The target is the Na+-translocating membrane potential-generating system MpsC domain-containing protein from Bacillota.

Target sequence: MKHEIKRISKILDELITFCFLHGTNNMNISLENHEDYFKIHLESDNIDCNDVRVQQLKELLNYPRQSEVEEYYWELAGECDSDTELTLVGMMVDKAEVNFDGTSLSITLYRNK

Starting minibinder sequence: SSAEAVRLGDQINAVFKSNADMVAKFKRFIELMPQLIAALKAIKDPEPAKEKVRPKLLDGMEANRQAQLNQ

Predicted starting complex, target first:
């Protein structure tokens, strides 16, 4: 479990940054620590997003998790505070549910233990 | 080898600096990282190579962040 809290925080940082940069002024976030996984849920209103971006998020966040790559990348990059940008979140999560209704974006992420 | 690790670091840097979308950049990153890891593991004393590679990865990430903000 070493550094899992830091990894969850980094995932949240990237999601929050993404939503604010795309115009949101309201977010609801929940974090659940289950026996076998972490669940992260974010809802964001008034977000500037289109179908192409939604499909990119779904594909990125549902890419098969690459735990070995994740561990070695952070070892090489160090525990730096710099944003990794949403692009790299895909290597940190096992499954994502992404829904967009034209105004509100909903993202649920699962990170297995 | 050290030279192979540096070359792979340069390739990853170039991916992040490219005009590809975030999914394409991520997929290329995931293809290149296992090769970089293998190259580093093949070095008896990998620390000098790691020190050369680290700034390439960080510079690439920063360039990618700036590029995404401008889209």
């Amino acid at each position: 479990m070493k550094h899992e809290i830091k990894r969850i925080s980094k995932i949240l940082d990237e999601l929050i940054t993404f939503c604010f940069l795309h115009g949101t002024n309201n977010m609801n976030i929940s974090l659940e620590n289950h026996e076998d996984y972490f669940k992260i849920h974010l809802e964001s209103d008034n977000i500037d997003c289109n179908d192409v971006r939604v499909q990119q998020l779904k594909e990125l966040l549902n890419y098969p998790r690459q735990s070995e790559v994740e561990e070695y990348y952070w070892e090489l990059a160090g525990e730096c505070d710099s944003d990794t940008e949403l692009t790299l979140v895909g290597m940190m999560v096992d499954k994502a549910e992404v829904n967009f209704d034209g105004t509100s974006l909903s993202i649920t992420l699962y990170r297995n233990k | 080898s050290s030279a192979e690790a540096v070359r792979l670091g340069d390739q990853i840097n170039a991916v992040f600096k490219s005009n590809a979308d975030m999914v394409a950049k991520f997929k290329r990153f995931i293809e290149l990282m296992p090769q970089l890891i293998a190259a580093l593991k093949a070095i008896k004393d990998p620390e000098p190579a790691k020190e050369k590679v680290r700034p390439k990865l960080l510079d690439g990430m920063e360039a990618n962040r700036q590029a995404q903000l401008n889209q």

Every structure and outcome here is a computational prediction, and none has been measured in an assay.

The first mutant changes binder Val23 to Arg, Ile37 to Met and Lys50 to Pro, and its predicted binding is far weaker. In the parent sequence, Val23 touches target Gln56 and Glu59, Ile37 rests on target Val69 and Tyr72, and Lys50 forms a salt bridge with target Glu75. The mutant cannot be placed reliably. Proline removes a charge and may distort helix 3, though any of the substitutions could contribute.

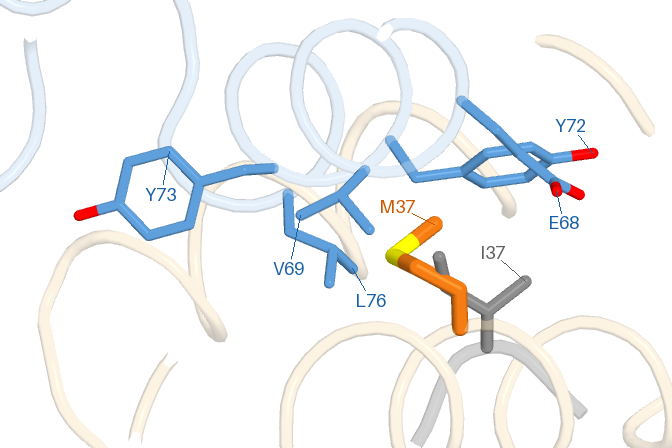
Ile37 to Met overlaid on the parent pose, with the old side chain gray, the new one orange and target residues, including Val69 and Tyr72, blue. Each close-up shows one of several predicted models, with close polar atoms joined by dashes; a bond that most other predictions lack is treated as absent in the text.

Val23 to Arg, Phe26 to Tyr and Gln68 to Lys together rank much worse. Arg23 pairs with target Glu59, but binder Lys27 loses that same partner. Tyr26 gives up contacts with target Leu88, Gly90 and Met91, suggesting that its hydroxyl suits this nonpolar patch poorly. New salt bridges from Lys68 to target Glu14 and Glu85 do not rescue the combination.

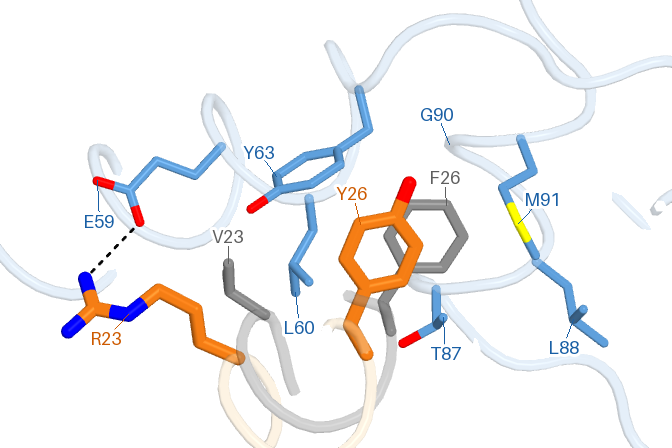
Phe26 to Tyr and Val23 to Arg, with target Glu59, Tyr63, Leu88 and Met91.

Changing Leu57 to Glu and Met61 to Phe in helix 3 is predicted to be very damaging. Both original side chains lie against target Tyr73, with Leu57 also reaching target Leu76. No dependable complex emerges, perhaps because a charge and a rigid ring disturb this hydrophobic packing.

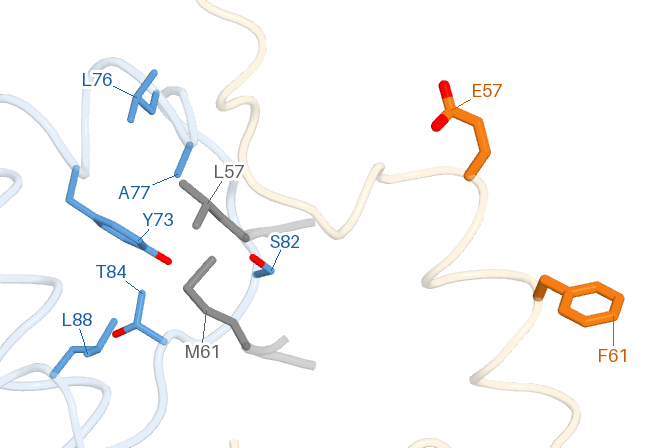
Leu57 to Glu and Met61 to Phe on the parent pose, near target Tyr73, Leu76 and Leu88.

With Lys27 to Arg and Leu36 to Tyr in helix 2, predicted affinity is lower. Arg27 keeps the salt bridge to target Glu59 but leaves target Tyr63, while Tyr36 gains a hydrogen bond to target Tyr72. Binder Phe16 and Phe26 both lose target Leu88, so the new bond may come at the expense of packing elsewhere.

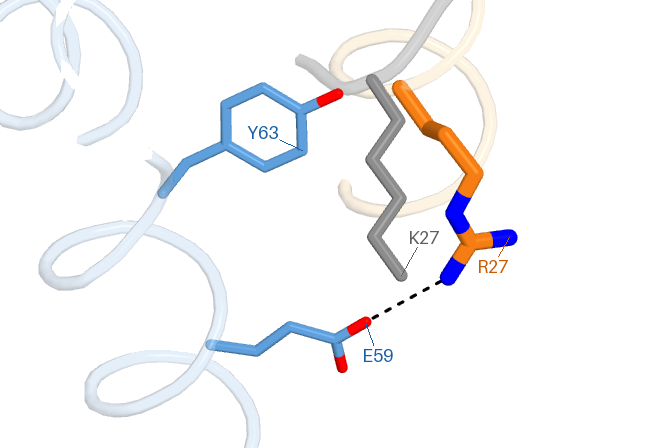
Lys27 to Arg beside target Glu59 and Tyr63.

Substituting Phe29 to Leu and Leu40 to Lys is predicted to weaken binding greatly. Phe29 spans target Val69, Tyr73, Leu88 and Met91, and Leu40 meets target Leu76. The new arrangement is uncertain, but a smaller side chain and an added charge plausibly cover these nonpolar surfaces less well.

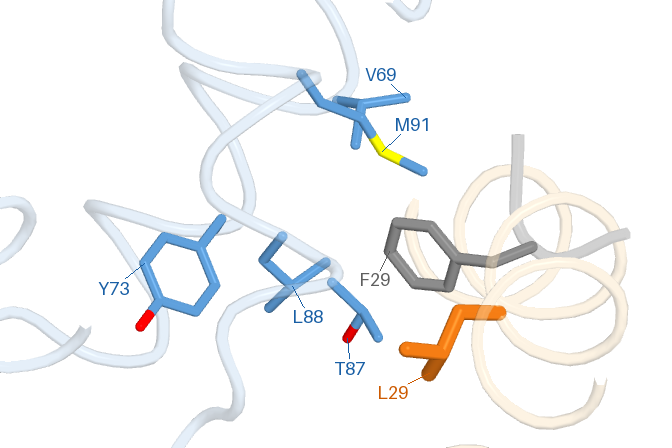
Phe29 to Leu among target Val69, Tyr73, Leu88 and Met91.

A mutant carrying Phe16 to Leu, Phe26 to Ile and Asn64 to His ranks far worse. Positions 16 and 26 both let go of target Leu88, and Ile26 also misses target Gly90 and Met91. His64 touches target Glu85 but lacks the asparagine's hydrogen bonds to it and to target Thr87. Either kind of loss could matter.

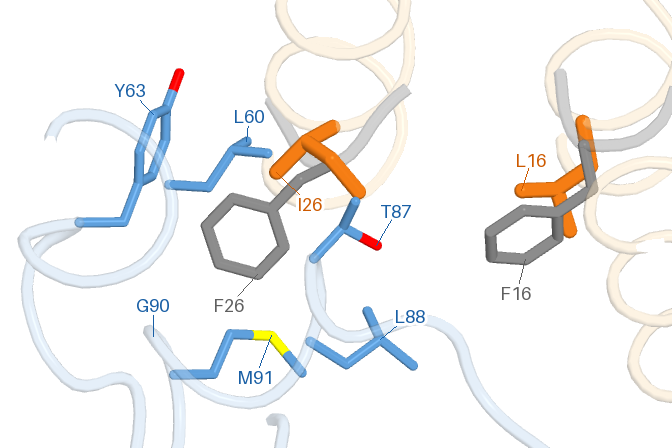
Phe26 to Ile and Phe16 to Leu, with target Tyr63, Leu88 and Met91.

Pairing Phe26 to Leu with Gln68 to Glu is predicted to strengthen binding. Leu26 reaches fewer residues than the ring did but retains target Tyr63, Gly90 and Met91. Where glutamine leaned on target Glu85, binder Glu68 hydrogen bonds to the backbone of target Leu86 and Thr87 and to the Thr87 side chain. These bonds may outweigh repulsion from nearby target Glu14 and Glu85, although neither substitution is tested alone. Both enter the parent sequence.

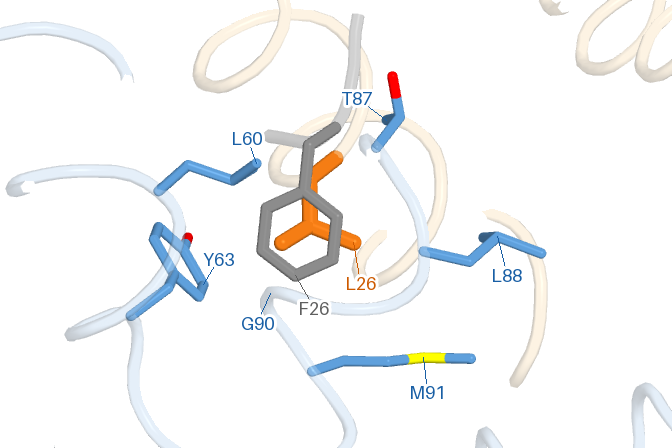
Phe26 to Leu, with target Tyr63, Gly90 and Met91.

Against this new parent, Phe29 to Ile, Ile37 to Leu and Met61 to His give much lower predicted affinity. Phe29 and Met61 had shared target Tyr73 and Leu88, while Ile37 met target Tyr72. With no trustworthy model of the mutant complex, poorer hydrophobic packing is only a likely explanation.

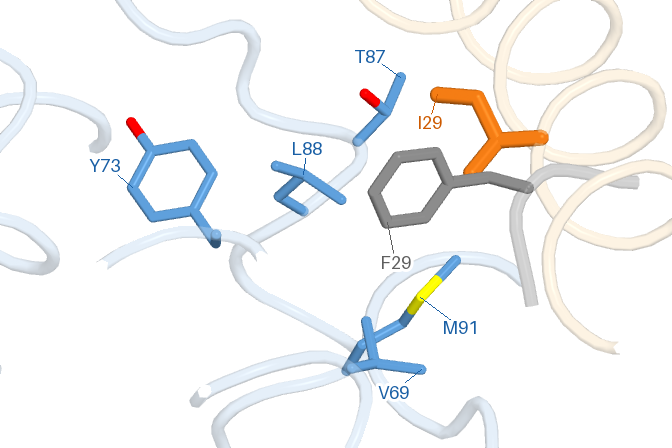
Phe29 to Ile, with target Val69, Tyr73, Leu88 and Met91.

Predicted binding is far weaker for Leu57 to Ile, Met61 to Lys and Glu68 to Gln. Leu57 normally touches target Leu76, and the mutant's contacts are unresolved. Lysine would bring a charge beside target Tyr73 and Leu88, and glutamine may forfeit the glutamate's hydrogen bonds.

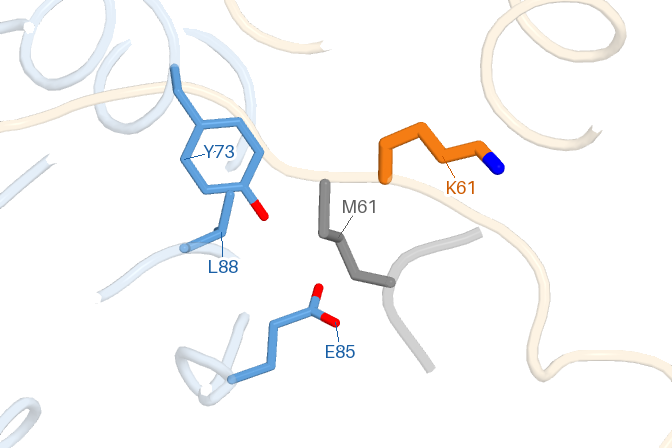
Met61 to Lys on the parent pose, near target Tyr73, Glu85 and Leu88.

The combination of Phe16 to Tyr, Met33 to Ile and Leu36 to Tyr is predicted to be strongly damaging. Both tyrosines engage target Tyr72 from previously marginal positions, but Ile33 loses the methionine's contact with target Tyr73. Contacts also shift around binder Leu26 and Phe29, suggesting that helix 2 settles less favorably.

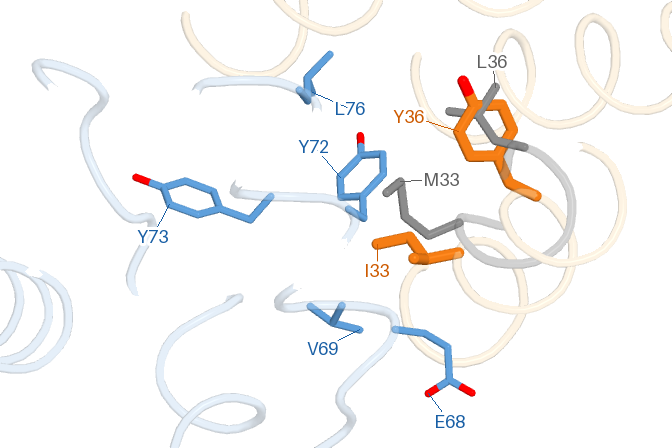
Met33 to Ile and Leu36 to Tyr, with target Val69, Tyr72 and Tyr73.

Val23 to Lys with Glu68 to Asp ranks worse. Lys23 gains a salt bridge to target Glu59 but loses target Leu60. Asp68 keeps the negative charge yet makes none of the hydrogen bonds to target Leu86 and Thr87, probably because it is one carbon shorter.

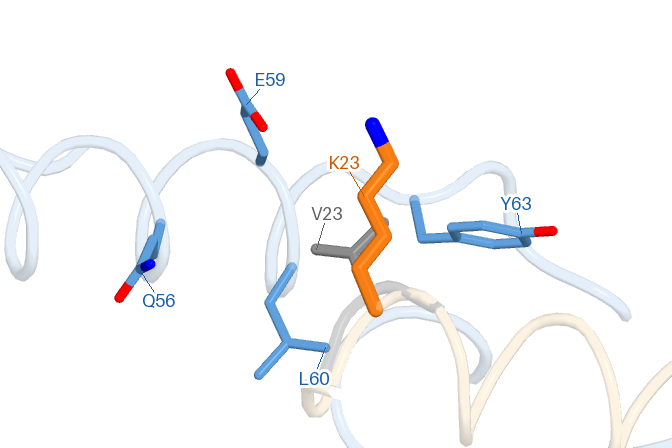
Val23 to Lys beside target Glu59, Leu60 and Tyr63.

Changing Lys27 to Arg and Leu58 to Phe lowers predicted affinity sharply. In the parent, these residues sit against target Tyr63 and Ala77, respectively. The mutant has no well-defined binding position, and crowding by the larger ring is one possible cause.

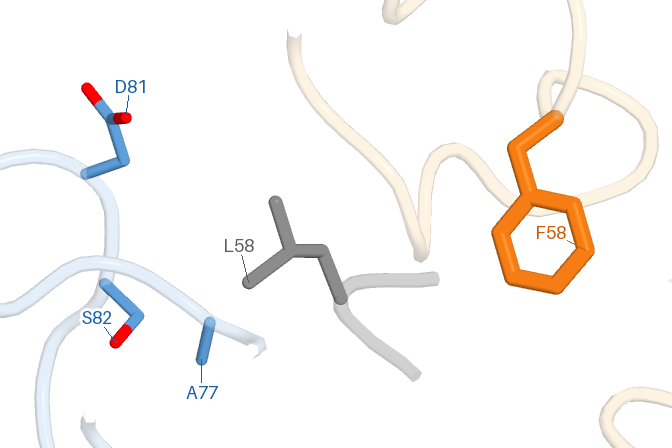
Leu58 to Phe on the parent pose, near target Ala77, Asp81 and Ser82.

Lys50 to Gln, Arg54 to His and Leu69 to Met, all in helix 3, are predicted to weaken binding severely. Lys50 and Arg54 both contact target Leu76, and Leu69 touches target Leu21. The new contacts cannot be read reliably, but neutral glutamine could not preserve the salt bridge to target Glu75.

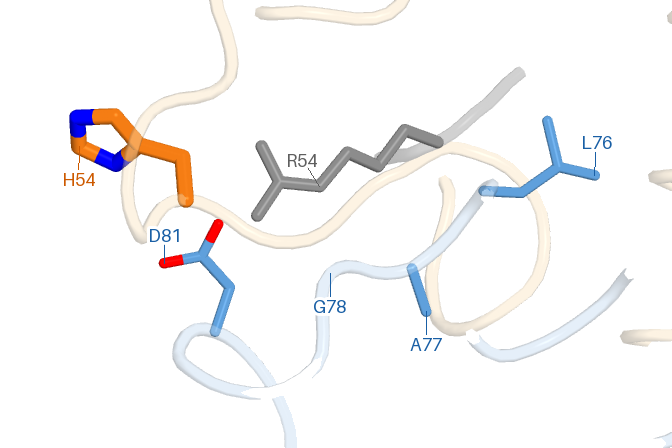
Arg54 to His on the parent pose, near target Leu76 and Ala77.

The mutant with Phe16 to Pro, Asp21 to Leu and Asn64 to Glu ranks much worse. Phe16 and Asp21 only graze the target, whereas Asn64 hydrogen bonds to target Glu85 and Thr87. No convincing complex is found. Proline may disrupt helix 1, and Glu64 may repel target Glu85.

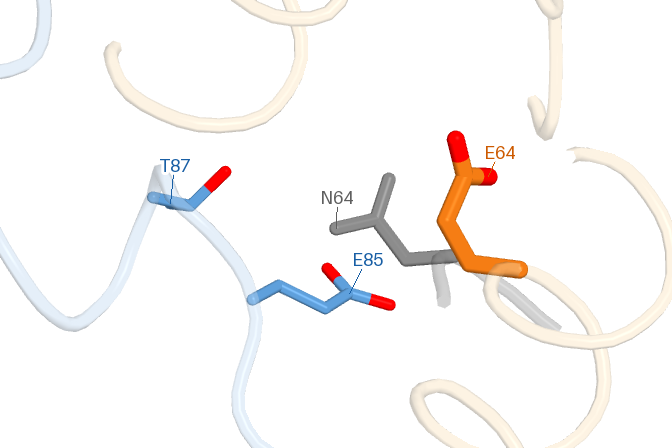
Asn64 to Glu beside target Glu85 and Thr87.

Predicted affinity is far lower after Leu26 to Phe, Met61 to Lys and Glu68 to Gln. This mutant amounts to the starting sequence with only Lys61 added, and it no longer docks convincingly. That suggests the surface around target Tyr73 and Leu88 needs a nonpolar partner at position 61.

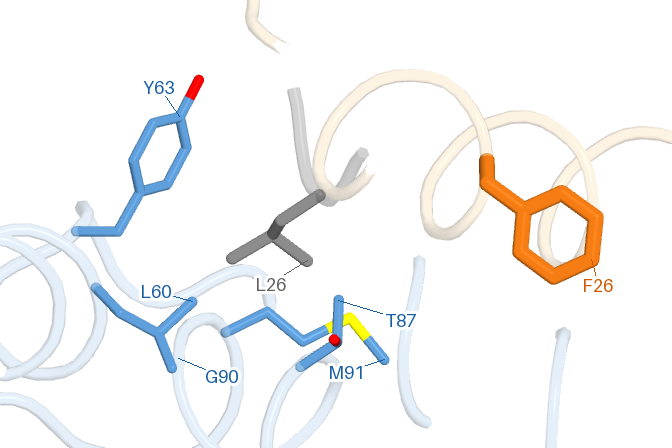
Leu26 to Phe on the parent pose, near target Tyr63, Gly90 and Met91.

Combining Leu26 to Ile, Leu58 to Phe and Glu68 to Gln is predicted to be highly damaging. The parent's contacts with target Met91, Ala77 and Thr87, respectively, are all at stake. Each substitution has appeared in another poorly ranked mutant, but without a reliable structure their effects cannot be told apart.

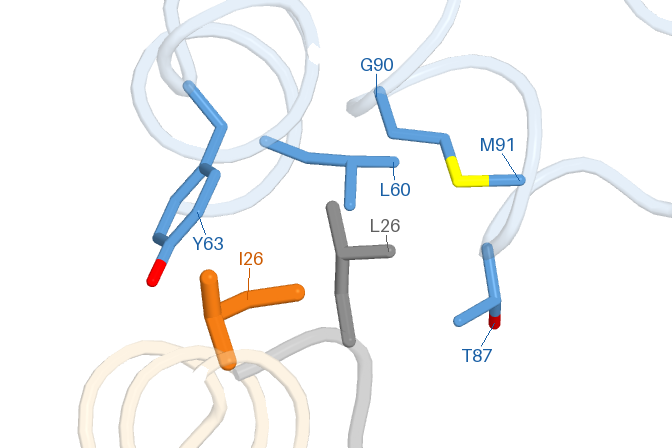
Leu26 to Ile on the parent pose, near target Tyr63, Gly90 and Met91.

For Val23 to Asn, Leu58 to Arg and Glu68 to Ile, predicted binding is weaker. Asn23 hydrogen bonds to the target backbone at Leu60, and Arg58 does so at Ala77 and Asp81. However, Asn23 loses target Tyr63, and the Ile68 side chain cannot hydrogen bond at all. The new polar contacts apparently do not repay those losses.

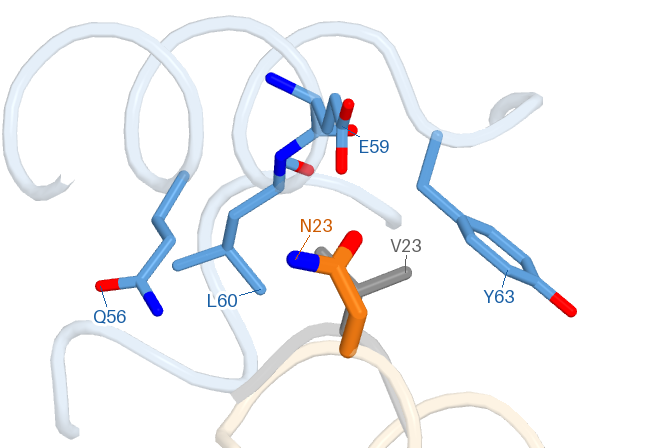
Val23 to Asn beside target Glu59, Leu60 and Tyr63.

Phe29 to Ile together with Leu69 to Ile ranks far worse. Position 69 still touches target Leu21, but Ile29 keeps only target Leu88, losing Val69, Tyr73 and Met91. Binder Glu68 also loses its bonds to the target backbone. The missing ring is the likelier cause, consistent with the other mutants that shrink position 29.

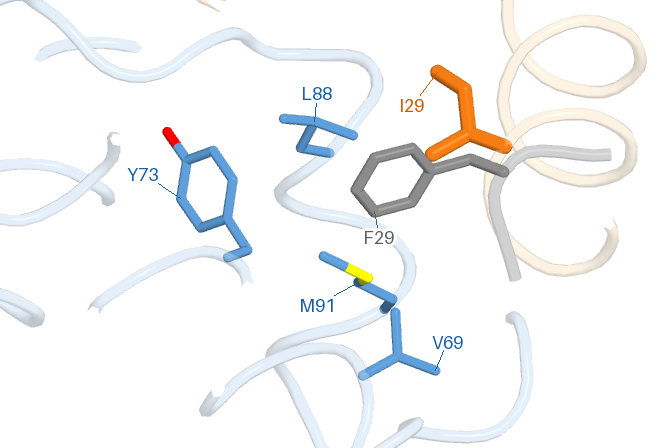
Phe29 to Ile among target Val69, Tyr73, Leu88 and Met91.

Introducing Ala24 to Ser, Pro34 to Leu and Ala39 to Val in helix 2 is predicted to be advantageous. Leu34 touches target Val69 as proline did, and positions 24 and 39 make no lasting target contact before or after. Binder Ile30 gains target Met91, binder Lys41 pairs with target Glu68, and target Val69 meets binder Ile37 instead of Phe29. Replacing proline may make the helix more regular, but the contacts do not single out a cause. All three substitutions are kept.

This mutant is the best design overall and ranks far better than the start, carrying Ser24, Leu26, Leu34, Val39 and Glu68.

Final sequence: SSAEAVRLGDQINAVFKSNADMVSKLKRFIELMLQLIAVLKAIKDPEPAKEKVRPKLLDGMEANRQAELNQ

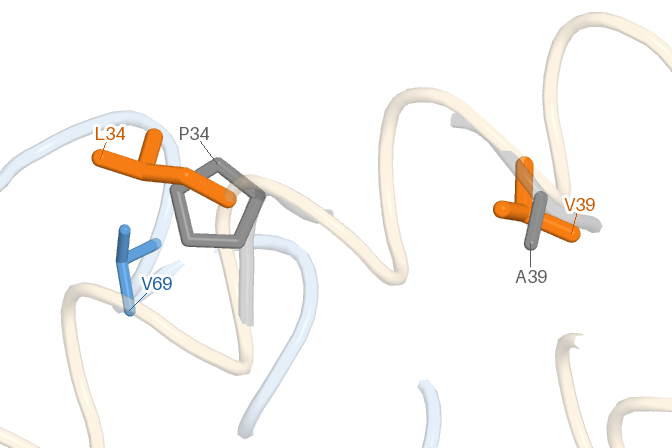
Pro34 to Leu and Ala39 to Val, with target Val69.



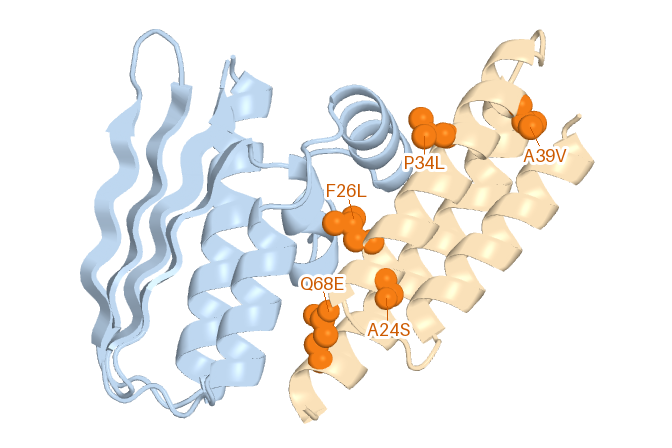
The final complex, with the target pale blue, the binder pale orange and side chains that differ from the start as orange spheres.

The predictions favor a binder whose helices 2 and 3 present a hydrophobic face to target Tyr63, Val69, Tyr73, Leu76, Leu88 and Met91. On the binder, that means an aromatic ring at 29, flexible methionines at 33 and 61, leucines at 26, 57 and 58, valine at 23 and isoleucine at 37. Around this core, they favor Asn64 and Glu68 for hydrogen bonds to the target's Glu85 to Thr87 segment, and lysines at 41 and 50 opposite target Glu68 and Glu75.

They disfavor shrinking binder position 29, putting charge into the hydrophobic face, shortening or neutralizing the glutamate at 68, and adding proline to a helix. An extra salt bridge or hydrogen bond appears a poor trade when existing packing is lost. Because the substitutions come in groups, these preferences are firmest where several mutants agree.